# Editing a nanobody against a DUF6908 domain-containing protein

The target is a DUF6908 domain-containing protein from Pseudomonadota.

Target sequence: MRKTIYETNYDRLIKLGVITNERAVPNQCRRSQVAGLMDWVVERLPHLDGVSGNDEGIAVSLAHYFEQNGDLCKDPEMVVLIYPSQRMAEAFTFEMSIPPIYQQVFPEPGKFHPQQRKELNSFLRQWLNNLIAQQHSLSE

Starting nanobody, numbered sequentially rather than by an antibody scheme: QLQLVESGGGLVQAGGSMRLSCAASRNVEYWVVGWHRQAPGKQRELVAKIIVSITSYADSVKGRFTISRDNTKNTVYLQMNSLKVEDTAVYYCAAQTVSDRDAYWGQGTQVTVSS

Backbone model:
Amino acid sequence: MRKTIYETNYDRLIKLGVITNERAVPNQCRRSQVAGLMDWVVERLPHLDGVSGNDEGIAVSLAHYFEQNGDLCKDPEMVVLIYPSQRMAEAFTFEMSIPPIYQQVFPEPGKFHPQQRKELNSFLRQWLNNLIAQQHSLSE
Amino acid sequence: QLQLVESGGGLVQAGGSMRLSCAASRNVEYWVVGWHRQAPGKQRELVAKIIVSITSYADSVKGRFTISRDNTKNTVYLQMNSLKVEDTAVYYCAAQTVSDRDAYWGQGTQVTVSS
């Protein structure tokens, strides 16, 4: 059986502990730290739930931090939509701070940019695979 | 491990054009790849960066420089048009994953713009 990228990204989020083994996404901001690498932070964004037009979509921010002038900055940040009943996840936004970059997949509910959707979900796959290989985890 | 080799620098007259190449030892499609430059007596500064298809530029080069890549050759380019004397610098390629604190750097290529 061949899984879609949306199903495999969901599985990666389980492996990283973004989604708990009980298929929940905790509301608290959570951080994974690996020596020598940038911190990885996961945070629920309830105000963006259902933004794609699918009311089951649970919005979660995934970000790395860097330090600039003593302040912590997110770079990059990606908002991901999680659909627990379908066991799927997909990229919604991509943002970098320096210099500012913003892209989003769904300009309005139920509509999307096909090429941007493809590129951001492929980037998400690569990023999550790297985090797993780097031994990032929110379960510990 | 990643190795980066810059090429394409040299002497060019103001108003001219030049293309720099950064050859990577492996695929860097999902890496942040950037061009930086350092003029004599100045700090190194970011000129342009690319991740996937997303590009960004320093204000001083917008509209004149274009960063691009060819993933089949693991190569990132910097096309420099309308060159000015103040563009004279050693140009460095840098690459890192979004998770890395530090970048891998090439050894640099000299660009000299004469009036």

Nothing here is measured in a lab: every structure and every effect is a model's prediction.

## I54L

The first variant puts leucine in place of the binder's I54, a CDR2 residue resting against target F94, I101 and Q103. Given I54L, the model expects improved binding, and the edit is carried forward.

Leucine keeps the same partners. Elsewhere, binder V32 now meets target M96, binder K49 reaches target I101, and binder S56 hydrogen-bonds to the backbone of target P100. Moving the side chain's branch point outward may let CDR2 settle more comfortably on this largely hydrophobic patch.

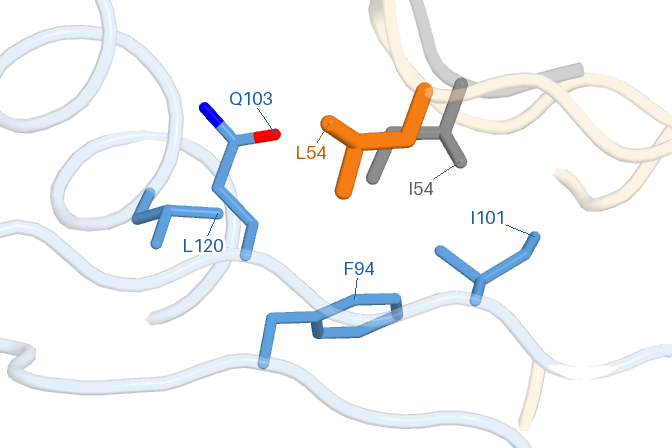
I54L beside target F94, I101, Q103 and L120, with the old side chain gray, the new one orange and target residues blue. These views use one predicted model apiece and draw its polar contacts as dashes; the description keeps to bonds found in a majority of the models.

## K49D and S56M

In CDR2, K49 and S56 both lie against target P99 and I101, and they hydrogen-bond to the target backbone at I98 and P100, respectively. K49D with S56M is predicted to weaken binding greatly, so the I54L variant remains the best design so far.

The model cannot place this variant with confidence. Aspartate cannot donate lysine's hydrogen bond, and methionine trades a hydroxyl for bulk, so either edit could be responsible.

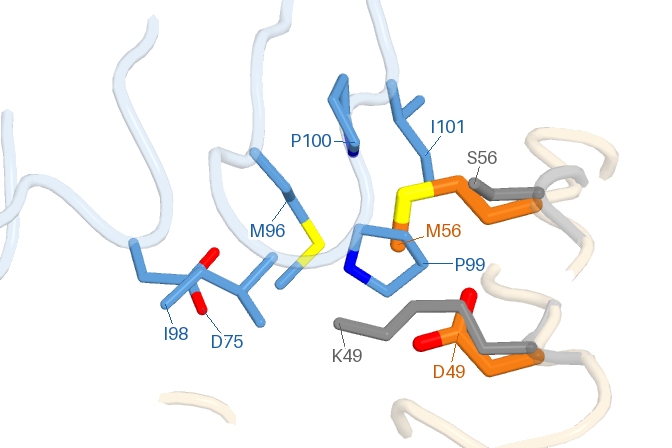
K49D and S56M laid onto the earlier design's pose, with target D75, M96, I98, P99, P100 and I101.

## V52R

V52R replaces a CDR2 valine that touches E119 and F123 on a target helix. If the binder takes on this edit, its predicted engagement with the target is severely impaired, so valine stays.

There is no reliable pose to inspect. Arginine could in principle pair with target E119, but a long, charged side chain is probably a poor substitute for a compact hydrophobe beside target F123.

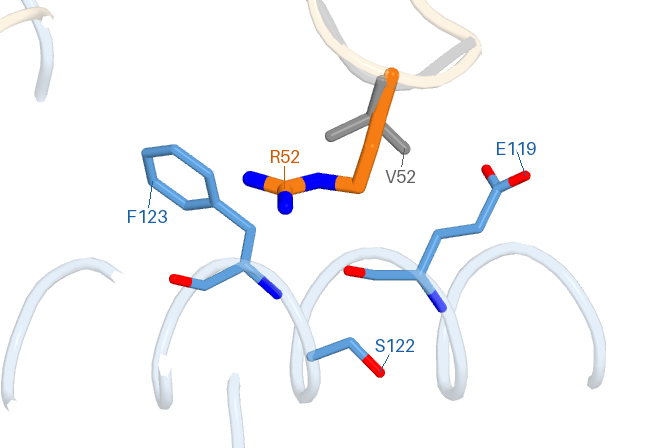
V52R laid onto the earlier design's pose, with target E119, S122 and F123.

## Q96K and R101I

Both edits are in CDR3, where Q96 has no consistent partner and R101 lies along the target loop of G36, L37 and M38. Per the model, Q96K with R101I probably boosts affinity, and both join I54L.

I101 covers the same loop residues, K96 just grazes target M38, and binder V98 picks up contact with target H64. Isoleucine plausibly suits this nonpolar stretch better than arginine, but neither edit is tested alone, so the credit belongs to the pair.

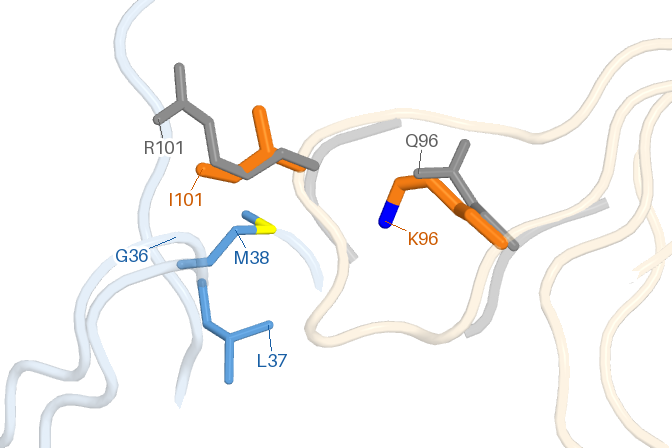
Q96K and R101I with target G36, L37 and M38.

## D100E

Next is D100E, which lengthens a CDR3 side chain that only brushes target L37 and M38. The predicted call is essentially no change in binding, and the best design so far keeps D100.

Glutamate makes the same faint contacts. It preserves the charge, and its extra methylene apparently finds nothing useful to reach.

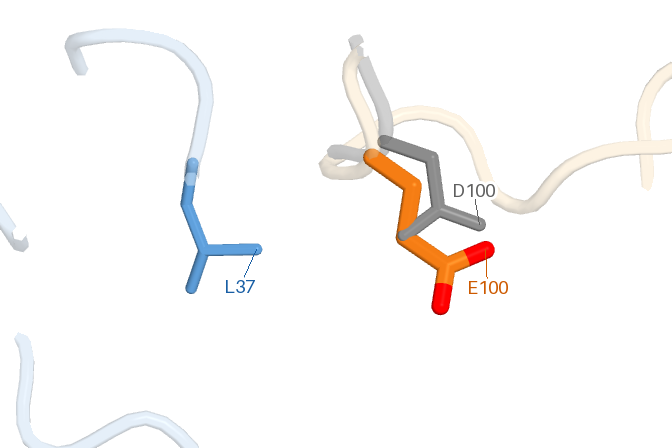
D100E with target L37.

## S99G

In CDR3, S99 forms a backbone-to-backbone hydrogen bond with target M38, and it also touches and hydrogen-bonds to target H64. The S99G variant gains predicted affinity and becomes the best design so far.

Glycine keeps the backbone bond, while both it and binder V98 lose contact with target H64. Those losses do not explain a gain. Perhaps glycine's flexibility lets the loop make its backbone bond with less strain.

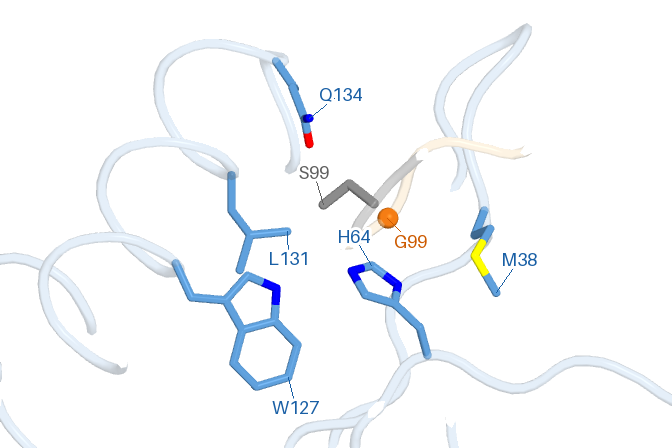
S99G with target M38, H64, W127, L131 and Q134.

## I51T and D100L

I51 in CDR2 nestles among target F94, M96 and F123, while D100 in CDR3 skims target L37, M38 and Q134. Given I51T and D100L, the model expects sharply diminished binding, and neither is kept.

T51 retains only target F123, and L100 makes just glancing contact with target L37 and M38. A smaller, polar residue in a hydrophobic cluster is a likely cause, although the leucine may contribute too.

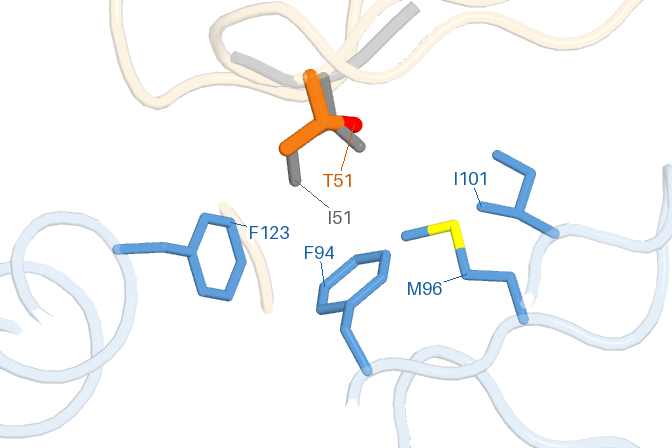
I51T with target F94, M96, I101 and F123.

## D100P

This variant changes only the binder's D100, with its light contacts to target L37, M38 and Q134. D100P greatly weakens modelled binding and is dropped.

Proline brushes the same residues, so the contacts do not explain the loss. It restricts the backbone and removes an amide hydrogen, which may disturb CDR3 right beside binder G99's bond to the target.

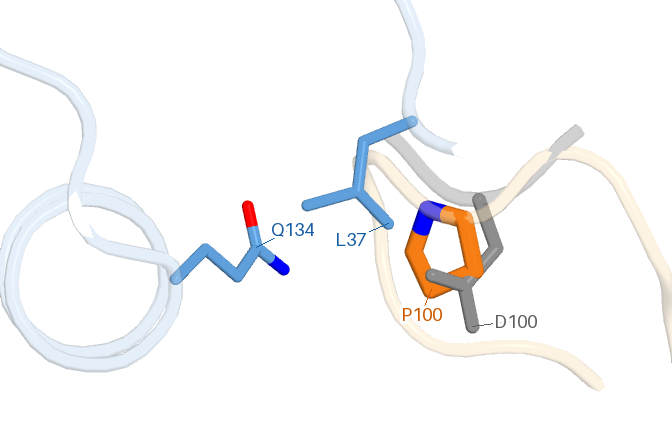
D100P with target L37 and Q134.

## I51Y

I51Y puts an aromatic ring where the binder's isoleucine meets target F94, M96 and F123. With this edit, engagement is expected to be badly impaired, so I51 stays.

Tyrosine holds on to target F123 alone. Binder Y30 and V52 lose that same residue, and binder V32 loses target M96. New contacts appear between binder L54 and target L120, and between binder V98's backbone and target Q134. This reshuffling suggests that the ring is too large for the site and shifts the binder.

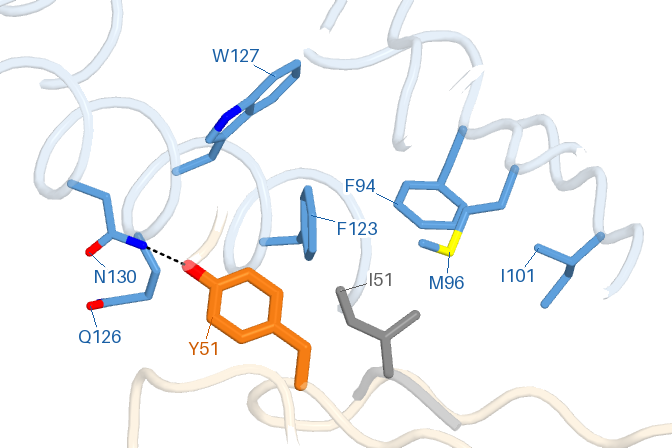
I51Y with target F94, M96, I101, F123, Q126, W127 and N130.

## S56G

In the best design so far, S56 of CDR2 leans on target P99 and I101 and hydrogen-bonds to that proline's backbone. Per the model, S56G probably raises affinity, and it is carried forward.

Glycine only skims target P99, P100 and I101. However, binder framework residue L46 now reaches target I98, and binder S53 adds a backbone hydrogen bond to target E119. Removing the side chain may give neighbouring residues the freedom to seat better.

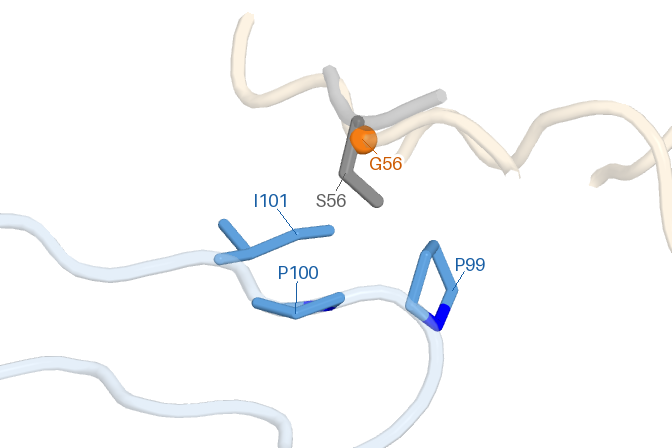
S56G with target P99, P100 and I101.

## G56I and D100L

Here G56I and D100L add hydrophobic side chains at two lightly engaged binder positions, one by target P99, P100 and I101, the other by target L37, M38 and Q134. The prediction is much reduced binding, and both edits are discarded.

I56 presses against target P99 and I101, L100 remains marginal, and binder T97 gains a hydrogen bond to target N130. But binder L46's contact and K49's hydrogen bond with target I98 disappear, as does binder S53's backbone bond to target E119. Bulk at position 56 may wedge CDR2 out of place, though D100L cannot be cleared of blame.

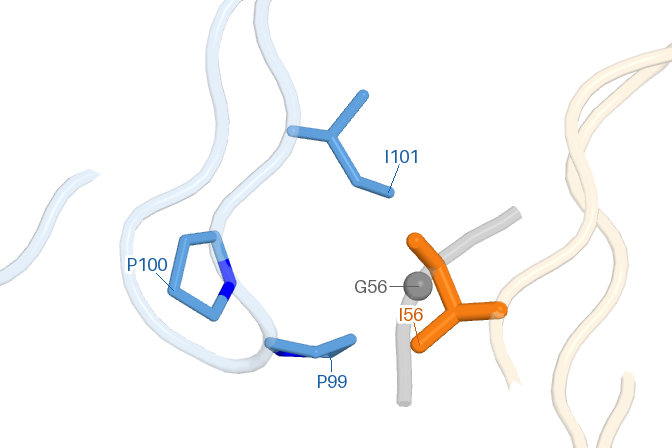
G56I with target P99, P100 and I101.

## I51R

The binder's I51 now sits against target F94 and F123. The I51R variant loses a great deal of predicted affinity and is not kept.

No trustworthy pose emerges. Burying a long, charged side chain in this hydrophobic site is probably costly. Together with the threonine and tyrosine variants, this suggests that both size and nonpolar character matter here.

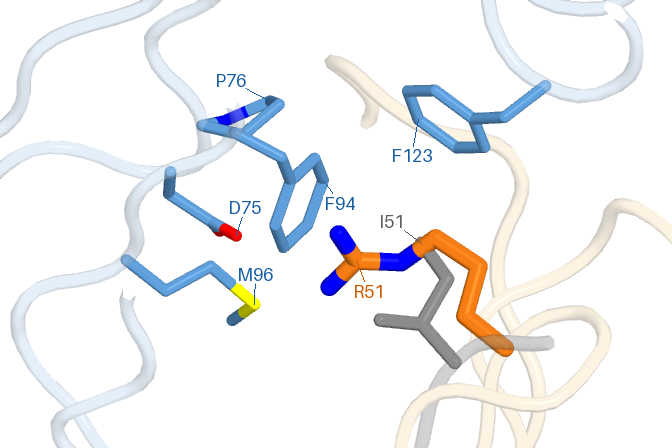
I51R laid onto the earlier design's pose, with target D75, P76, F94, M96 and F123.

## G99S and D100E

In CDR3, G99 pairs its backbone with target M38, and D100 grazes target L37, M38 and Q134. Given G99S and D100E, the model expects roughly unaltered binding, so the best design so far stands.

Serine keeps the backbone bond and restores the hydrogen bond to target H64, which binder V98 also touches again. Meanwhile, binder S53 loses its backbone bond to target E119. These changes may offset each other, and glycine's earlier advantage may depend on the surrounding sequence.

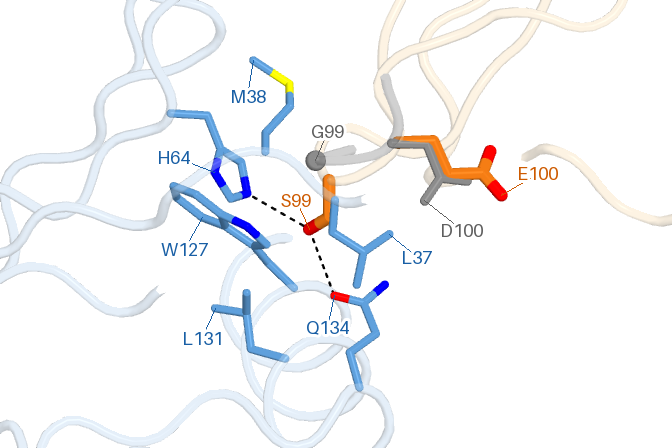
G99S and D100E with target L37, M38, H64, W127, L131 and Q134.

## S53K

S53 in CDR2 hydrogen-bonds to target E119 through both its side chain and its backbone. S53K weakens computed binding, and serine stays.

Lysine lies against target E119 and forms a salt bridge with it, but serine's hydrogen bonds are gone and binder V52 loses touch with that glutamate. A flexible charge pair seems to be worth less here than short, well-aligned hydrogen bonds.

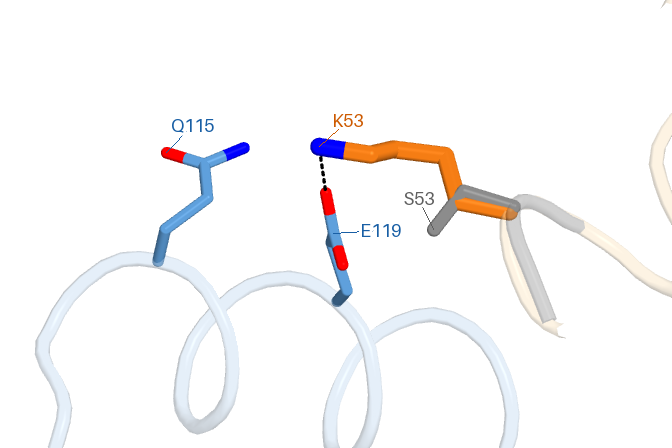
S53K with target Q115 and E119.

## S53G

S53G removes the side chain from the same binder serine that holds target E119. If the binder takes on this edit, its predicted engagement is impaired, so it is not adopted.

Glycine makes no lasting contact with the target. Even the backbone bond goes, suggesting that the hydroxyl helps position the glutamate and the loop for both bonds.

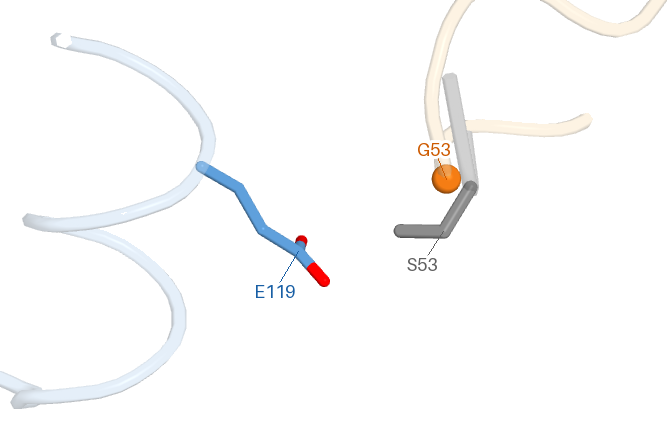
S53G with target E119.

## The best design overall

The best design carries I54L, S56G, Q96K, S99G and R101I. It is predicted to bind far better than the starting nanobody, and its interface is modelled with confidence.

Final sequence: QLQLVESGGGLVQAGGSMRLSCAASRNVEYWVVGWHRQAPGKQRELVAKIIVSLTGYADSVKGRFTISRDNTKNTVYLQMNSLKVEDTAVYYCAAKTVGDIDAYWGQGTQVTVSS

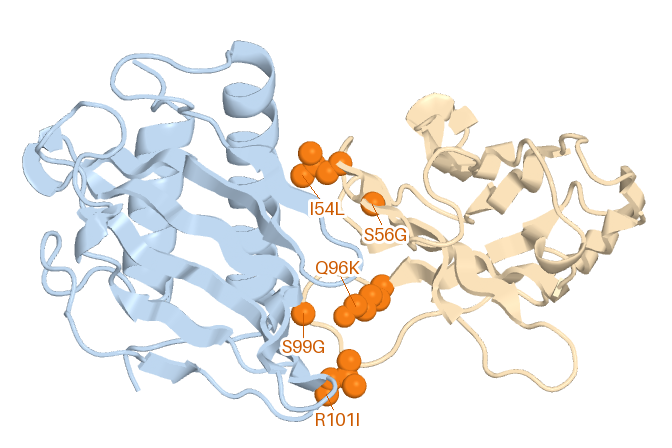
The whole final complex, with the target pale blue, the binder pale orange and side chains that differ from the start as orange spheres.

## What this target wants from a binder

The predictions favor medium-sized aliphatic side chains on the hydrophobic surface around target F94 and F123. Binder I51, V52 and L54 fill this role, supported by binder Y30 on the target helix, binder V32 on target M96, and binder V98 against target P76, F123 and W127.

Around that core, the favored design makes specific polar contacts. Binder S53 holds target E119, binder K49 bonds to the backbone of target I98, and the backbone at binder position 99 pairs with target M38. It also places binder I101 along the target's G36 to M38 loop and binder K96 in a salt bridge with target D75, though those two edits are only tested together. Small residues suit binder positions 56 and 99: glycine does best at 56, while 99 takes glycine or, in some contexts, serine.

The predictions argue against arginine at binder positions 51 or 52, tyrosine at 51, lysine or glycine at 53, and proline at 100, where either acidic residue is tolerated. K49D, I51T, D100L and bulky residues at 56 are also suspect, although each appears only alongside another edit.